The target is Veg protein from Clostridium.

Target sequence: MEKNATIASIKKYLEGHIGEKVTLKANGGRKKIFVDSGVLEGVYPSIFVVRLETGAQRTVTYSYSDILTKTVQLYFGG

Starting antibody Fv (numbered sequentially along each chain; H: marks heavy, L: light, and target residues have no prefix): VH: EVKLQESGPSLVKPSQTLSLTCSVTGDSITSDRWSWIRQFPGNRLEYMGFVRATGTVSYNPSLKSRISITRDTSKNQYYLDLNSVTTEDTAVYYCANTMYGYWGQGTTVTVSS VL: DIELTQSPATLSVTPGNSVSISCRASQSVDPLGLSELLFWYQQKSHESPRLLIKYASILQSGIPSRFSGSGSGTDFTLSINSVETEDLAVYFCQQSVSDPLTFGGGTKLEIK

The two are predicted to dock like this:
Amino acid sequence: MEKNATIASIKKYLEGHIGEKVTLKANGGRKKIFVDSGVLEGVYPSIFVVRLETGAQRTVTYSYSDILTKTVQLYFGG
Amino acid sequence: EVKLQESGPSLVKPSQTLSLTCSVTGDSITSDRWSWIRQFPGNRLEYMGFVRATGTVSYNPSLKSRISITRDTSKNQYYLDLNSVTTEDTAVYYCANTMYGYWGQGTTVTVSS
Amino acid sequence: DIELTQSPATLSVTPGNSVSISCRASQSVDPLGLSELLFWYQQKSHESPRLLIKYASILQSGIPSRFSGSGSGTDFTLSINSVETEDLAVYFCQQSVSDPLTFGGGTKLEIK
């Protein structure tokens, strides 16, 4: 059964982790799984931003729905 | 390699303030969250609170009126103050980041007259 | 607060046999769609806790593969296959879902 997580709960959880190191696992479609390390750079009304350590320190942006659908998974603590 | 080291007195009298320091090397205290955890006789662990990378704090409600966690970014240290201690505050005190599994060695604090 | 209940409180095992330790949470520990915000620690006598398992099932780097974690929702298990004498310790579960963060009461593993 789907969890009772809400957008507001996800946003609040991420706000408590701004500036922390994170491992990002994202489904890139077509059998591609993207795994990268970074820092949770910011949490905004509709999106959050991760600064990646790999690939020239680029930022990626996701919505909170991307966590609900497991399009992206975040692991704090490495 | 990240290392955490607690320091402070091992004996505190009832009604006084317990003050501890955690010195962190190998990482910046502004790049993660840093917590205080205590372990009572009999092994029970209690999460006391933490300071976030942003500098804001979160406290266990059971300690809210007595606890203060602060930091000094220039020394890469963070601190615990626990006011109005009683013998029930006797424990081993750890500084930690539990999501990375970083723990200091722990410091035993006894509250006794 | 999320309460974590561990069972059994004490477990005695002959080396080479396997054991399981249970942790039950009073509320789901997966409200964010992560694997599970449930962690397992080992604490040997006179030592600091050592992280074994993160996110319910991910083995921490440097931990022997005889340790594993499983479970979801509110029911979680730490398994130790082929217990060794150095596994004598107290084992704790810990949740990172909501403040205050909480630990289980511990399970003492004794070696026969």
């Amino acid at each position: 059964m789907e969890k009772n997580a809400t957008i507001a709960s996800i946003k609040k959880y991420l706000e408590g982790h701004i500036g922390e190191k994170v491992t990002l696992k994202a489904n890139g479609g077509r059998k591609k799984i993207f795994v990268d390390s970074g820092v949770l750079e910011g949490v905004y009304p509709s999106i959050f931003v991760v600064r990646l350590e790999t690939g020239a320190q680029r930022t990626v942006t996701y919505s909170y729905s991307d966590i609900l659908t497991k399009t992206v998974q975040l692991y704090f603590g490495g | 390699e990240v290392k955490l080291q607690e320091s402070g007195p091992s004996l505190v009298k009832p009604s006084q303030t317990l003050s501890l320091t955690c010195s962190v090397t190998g990482d910046s205290i502004t790049s993660d969250r840093w917590s205080w955890i205590r372990q009572f006789p009999g092994n029970r662990l209690e999460y006391m609170g933490f300071v976030r990378a942003t500098g804001t704090v979160s406290y266990n409600p059971s300690l809210k009126s007595r606890i203060s966690i602060t930091r000094d970014t220039s020394k890469n240290q963070y601190y615990l103050d626990l006011n109005s201690v009683t013998t029930e505050d006797t424990a081993v005190y750890y500084c930690a980041n539990t999501m990375y599994g970083y723990w200091g060695q722990g410091t035993t604090v006894t509250v006794s007259s | 607060d999320i309460e974590l209940t561990q069972s059994p409180a004490t477990l005695s095992v002959t080396p080479g046999n396997s054991v399981s330790i249970s942790c039950r949470a009073s509320q789901s520990v997966d409200p964010l769609g992560l694997s599970e915000l449930l962690f397992w620690y080992q604490q040997k006598s006179h030592e600091s806790p050592r992280l074994l398992i993160k996110y319910a099932s991910i083995l921490q780097s440097g931990i022997p593969s005889r340790f594993s974690g499983s479970g979801s929702g509110t029911d979680f298990t730490l398994s130790i296959n082929s217990v060794e004498t150095e596994d004598l310790a107290v084992y704790f579960c810990q949740q990172s879902v909501s403040d205050p963060l909480t630990f289980g009461g511990g399970t003492k593993l004794e070696i026969k």

All structures and changes in binding here are computed predictions, and none has been confirmed by measurement.

Variant 1 makes L:P31L and L:L32G in CDR-L1. L:P31 has no stable contact, while L:L32 rests on helical S9 and Y13. Modelling places the variant far above the starting design, and it becomes the current lead. L:L31 packs against A5 and Y13, L:G32 only skims the target, and the L:G33 backbone gains hydrogen bonds to I67 and L74. The flexible glycine may let the loop settle while the new leucine takes over Y13.

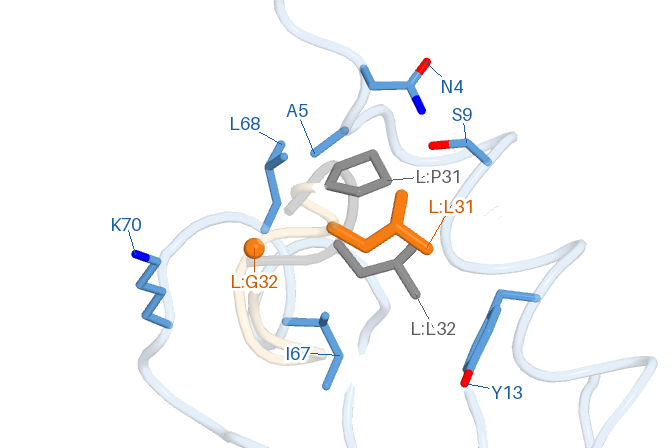
L:P31L and L:L32G near A5, S9, Y13 and I67, with old side chains gray, new ones orange and target residues blue. These views use one predicted model apiece and draw its polar contacts as dashes; the description keeps to bonds found in a majority of the models.

Variant 2 combines H:D32G and L:D30S. H:D32 lies near the like-charged E20, and L:D30 grazes A5. The binder is predicted to bind about as before, so the lead stands. H:G32 brushes E20 and L:S30 makes no lasting contact. The apparent charge repulsion seems to cost little.

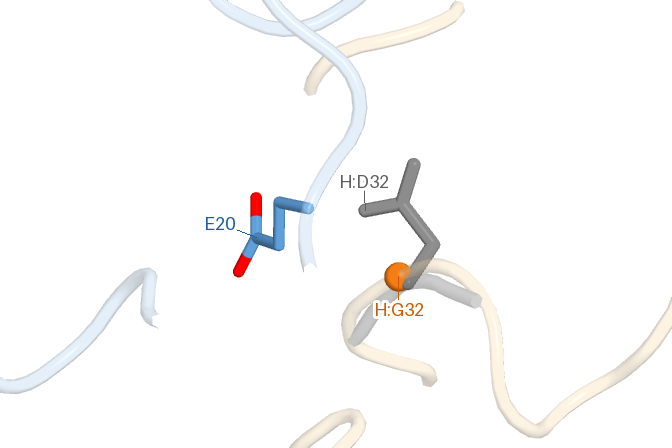
H:D32G beside E20.

Variant 3 makes L:G33Q, L:L34D and L:S35L. L:G33 holds the backbone bonds to I67 and L74, L:L34 nestles among Y13, L14, I67 and L74, and L:S35 grazes Y75. The set weakens predicted affinity and is dropped. L:Q33 and L:D34 meet K70, the aspartate through a salt bridge, and L:L35 lies on Y75. These contacts probably cannot repay the lost backbone bonds and hydrophobic packing. H:R33 also loses its hydrogen bond to H17.

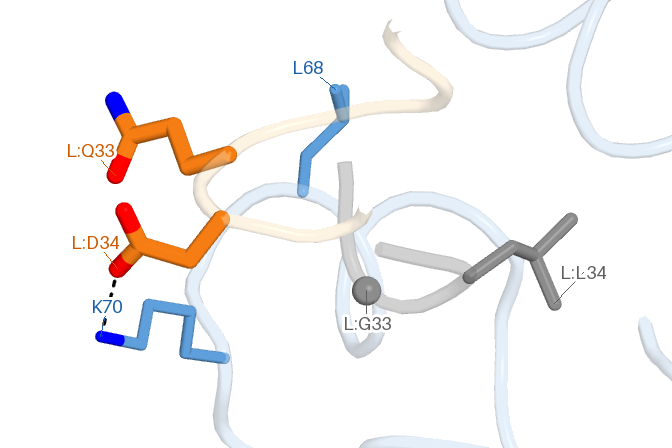
L:G33Q and L:L34D near L68 and K70, with the old binder laid onto the new pose.

Variant 4 is L:L31T alone, replacing the leucine on A5 and Y13. What follows for modelled binding is a large impairment, and the leucine stays. L:T31 merely grazes I67, and added packing of L:S35 on Y75 does not compensate. Threonine is likely too short and polar to cover the Y13 ring.

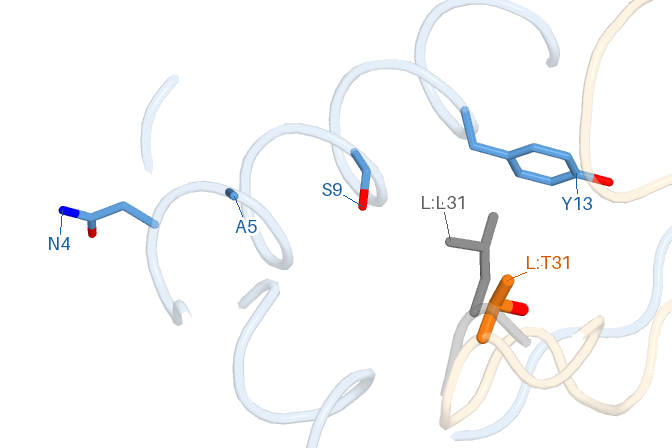
L:L31T near A5, S9 and Y13.

Variant 5 is H:M99F in CDR-H3, where the methionine leans on F76. Predicted binding comes out stronger, making this the current lead. H:F99 keeps F76 and adds H17, and L:S96 gains a backbone hydrogen bond to Y13. A flat ring plausibly fits between two aromatic side chains better than a flexible methionine does.

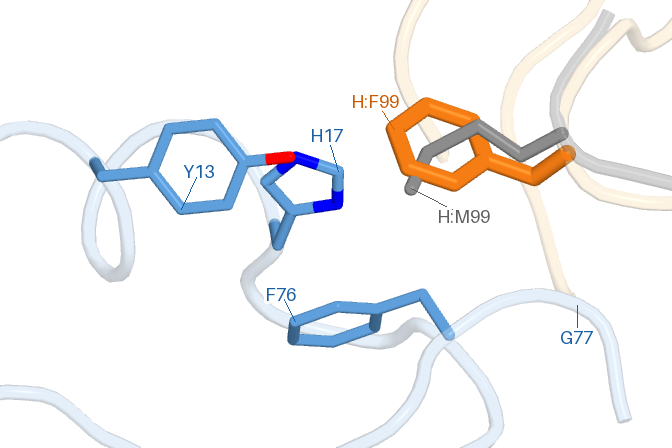
H:M99F among Y13, H17 and F76.

Variant 6 pairs H:F99W with L:G33K, changing the ring on H17 and F76 and the glycine bonded to I67 and L74. The computation ranks it far below the lead, and it is discarded. H:W99 keeps both partners, though H:R33 stops packing on H17. L:K33 lies against I67, L68 and K70 without the backbone bonds. Their loss is a likely cause, but tryptophan's bulk may contribute.

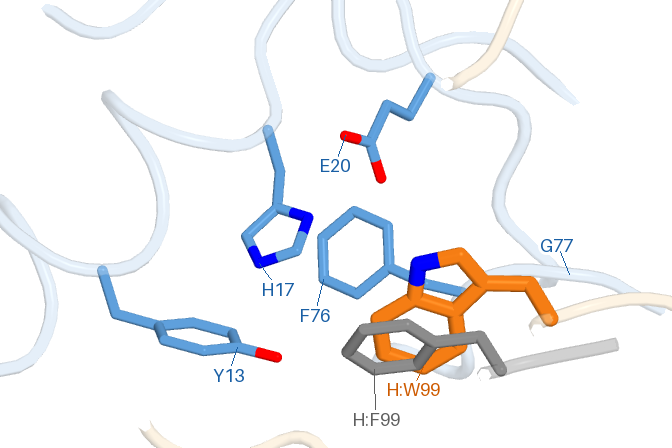
H:F99W near Y13, H17, E20 and F76.

Variant 7 makes H:S31Y, H:T54A and L:G32E. H:S31 skims G19, E20 and K21, H:T54 sits on I18, and L:G32 skims A5, I67, L68 and K70. The binder is expected to bind more loosely, so the lead is kept. H:Y31 reaches K21 and V39, H:D32 gains hydrogen bonds to the G19 and K21 backbone, and L:E32 meets T6. However, H:A54 loses I18 and H:R33 no longer packs on H17. Those losses, or the surrendered glycine, may outweigh the gains.

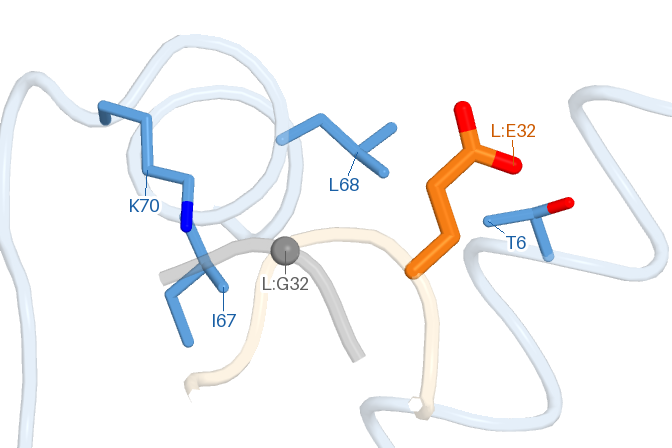
L:G32E near T6, I67, L68 and K70.

Variant 8 combines H:R33Y, L:L31K and L:L34V. H:R33 in CDR-H1 hydrogen-bonds to H17 and the G16 backbone and forms a salt bridge with E20, while both leucines touch Y13. Predicted affinity falls sharply, and nothing carries forward. No reliable pose emerges, so new contacts cannot be read. Tyrosine cannot supply the salt bridge, and lysine brings charge to a hydrophobic contact; either could be responsible.

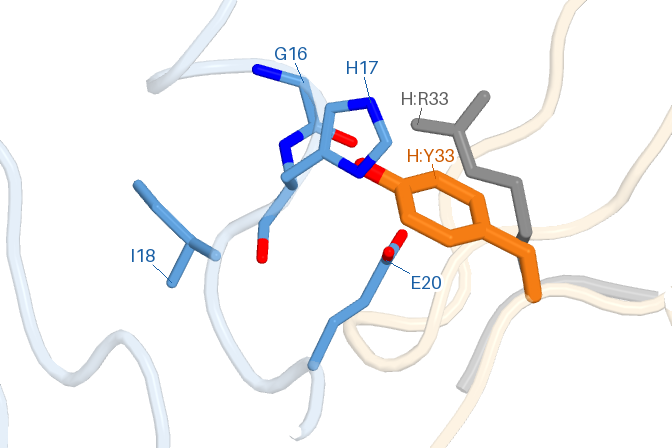
H:R33Y near G16, H17 and E20, with the variant laid onto the earlier design's pose.

Variant 9 makes H:R33N, L:G33S and L:L34Y, altering the arginine on G16, H17 and E20, the backbone-bonded glycine, and the leucine among Y13, L14, I67 and L74. The modelled result is a severe impairment, and the lead holds. The binder's placement is again uncertain. Asparagine lacks arginine's reach and charge, and the larger light-chain residues may crowd their loop.

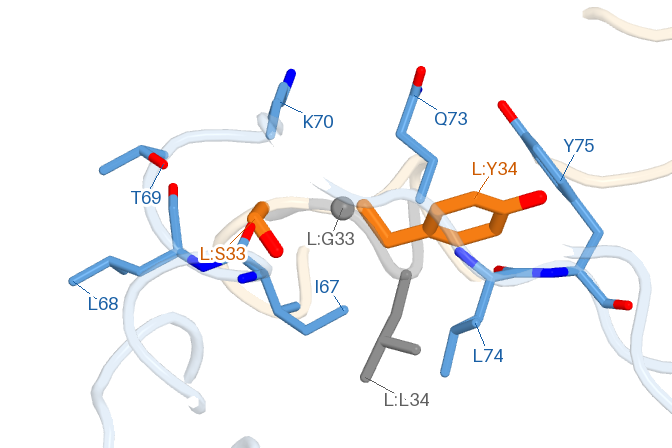
L:G33S and L:L34Y near I67, L68, K70 and L74, with the variant laid onto the earlier design's pose.

Variant 10 makes H:R52T, H:A53M and L:G32L. In CDR-H2, H:R52 lies on G16 and H:A53 on G19, while L:G32 has only glancing contacts. Computed binding comes out far weaker than for the lead, which remains. With no trustworthy pose, the cause is unresolved. Target glycines permit a close approach, which methionine might obstruct.

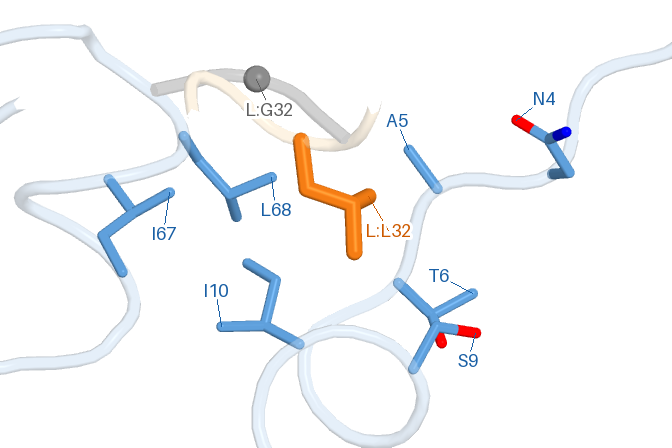
L:G32L near T6, S9, I10, I67 and L68.

Variant 11 combines L:G33Y, L:L34W and L:K54H. The first two change the glycine and leucine against I67 and L74; framework residue L:K54 hydrogen-bonds to the G78 backbone. Modelling puts it far below the lead, and it is set aside. The pose shifts: L:Y33 meets L68 and K70, L:W34 contacts I10, Y13, I67 and L74, and L:H54 loses the target. Like glutamine and lysine before it, L:Y33 forfeits the backbone bonds to I67 and L74, suggesting that they depend on glycine.

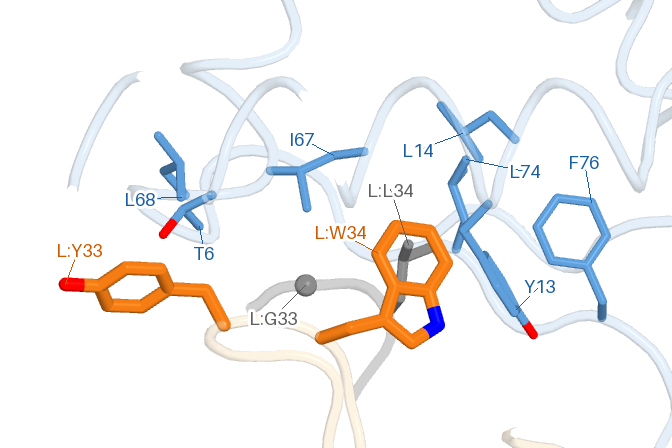
L:G33Y and L:L34W near Y13, I67, L68 and L74.

Variant 12 makes H:D32Y, L:S35P and L:L37A. H:D32 is near E20, L:S35 grazes Y75, and L:L37 rests on Y13. The binder is predicted to bind more tightly, and all three enter the current lead. L:P35 lies along the Q73, L74 and Y75 strand, while H:Y32 only brushes E20 and K21, and L:A37 brushes Y13. Packing is added between L:L34 and I10, L:Y55 and F76, and H:S31 and K21, although the L:S96 bond goes. Proline may brace the loop against the strand, but its effect is not isolated.

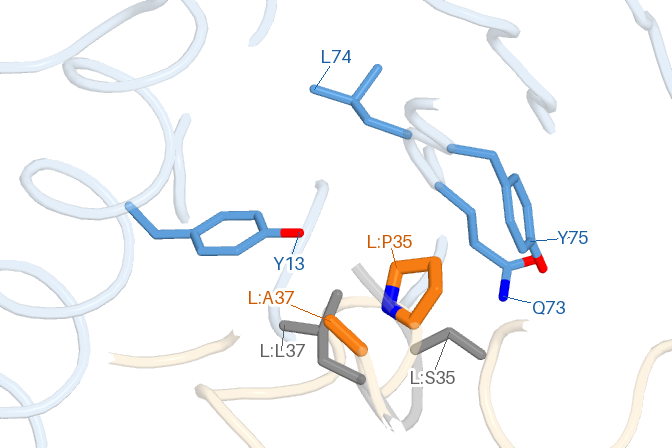
L:S35P and L:L37A near Y13, Q73, L74 and Y75.

Variant 13 makes H:Y32G, L:L31P and L:G32F. H:Y32 brushes E20 and K21, L:L31 covers Y13, and L:G32 skims T6, I10, I67 and L68. Predicted affinity weakens, leaving the lead unchanged. H:G32 grazes E20, L:P31 still meets Y13, and L:F32 spreads over S9, I10 and Y13. Yet L:L34 loses I10, L:Y55 its packing on F76, and H:Y100 its packing on G78. The ring may displace useful contacts elsewhere.

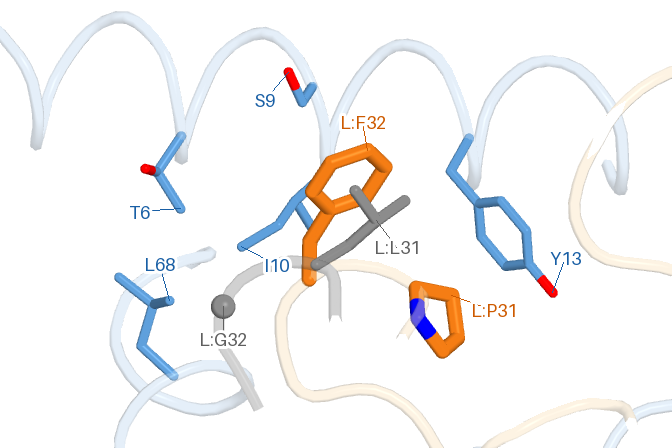
L:L31P and L:G32F near S9, I10 and Y13.

Variant 14 is H:T54I, at the threonine on I18. The calculation shows essentially no net effect on binding, and threonine is retained. H:I54 keeps I18, and H:A53 adds contact with E20. Either branched side chain seems adequate here.

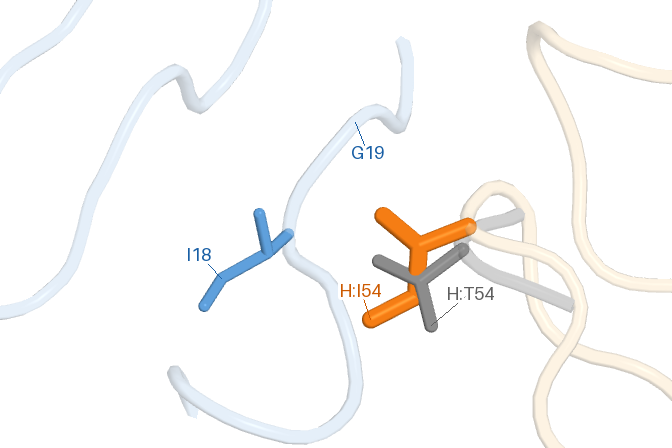
H:T54I beside I18 and G19.

Variant 15 combines H:T30Q, H:S31D and L:L34V. H:T30 grazes G19, H:S31 rests on K21, and L:L34 contacts I10, Y13 and I67. Predicted binding comes out about equal to that of the lead, which stays. H:Q30 has no persistent contact, H:D31 adds a backbone hydrogen bond with K21, and L:V34 keeps I10 and Y13 but loses I67. Small gains and losses may cancel.

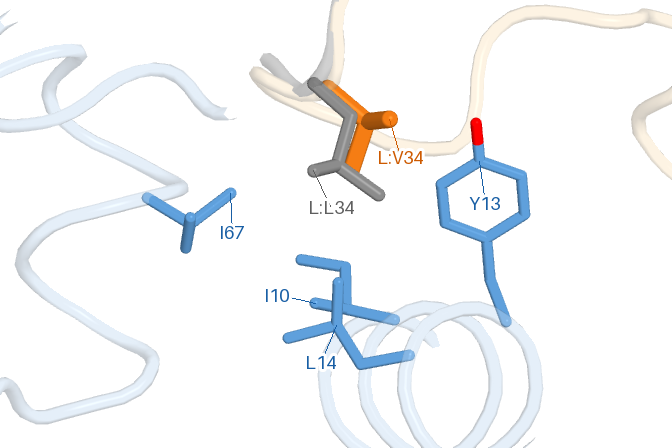
L:L34V near I10, Y13, L14 and I67.

The best design overall is variant 12, carrying H:D32Y, H:M99F, L:P31L, L:L32G, L:S35P and L:L37A. It has a confidently modelled interface and is predicted to bind far better than the start.

Final sequence: VH: EVKLQESGPSLVKPSQTLSLTCSVTGDSITSYRWSWIRQFPGNRLEYMGFVRATGTVSYNPSLKSRISITRDTSKNQYYLDLNSVTTEDTAVYYCANTFYGYWGQGTTVTVSS VL: DIELTQSPATLSVTPGNSVSISCRASQSVDLGGLPEALFWYQQKSHESPRLLIKYASILQSGIPSRFSGSGSGTDFTLSINSVETEDLAVYFCQQSVSDPLTFGGGTKLEIK

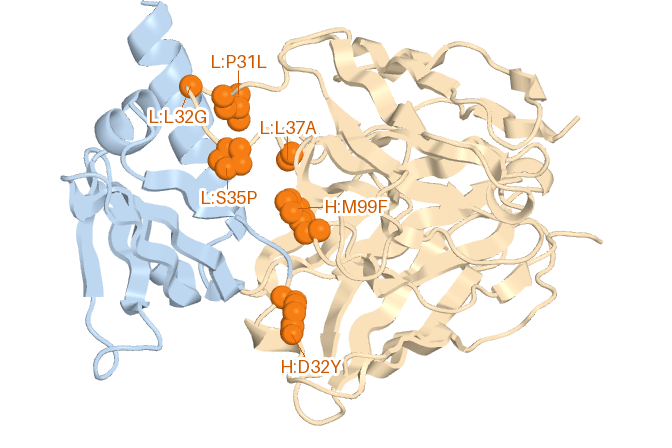
The final complex, with the target pale blue, the binder pale orange and side chains that differ from the start as orange spheres.

For this target, the predictions favor hydrophobic cover of I10, Y13 and I67, with leucine at L:31 and leucine or perhaps valine at L:34. They favor the flexible glycines L:G32 and L:G33, with L:P35 and L:Y55 along the stretch from Q73 to F76, and phenylalanine at H:99 against H17 and F76. The favored designs all keep H:R33 on G16, H17 and E20, H:R52 and H:A53 on the target's glycines, and L:K54 bonded to G78, though none of these is tested alone. H:54 accepts threonine or isoleucine. The predictions argue against a short polar residue at L:31 and, from combined substitutions only, against replacing H:R33, adding side chains at L:32 or L:33, or putting charge or a large ring at L:34.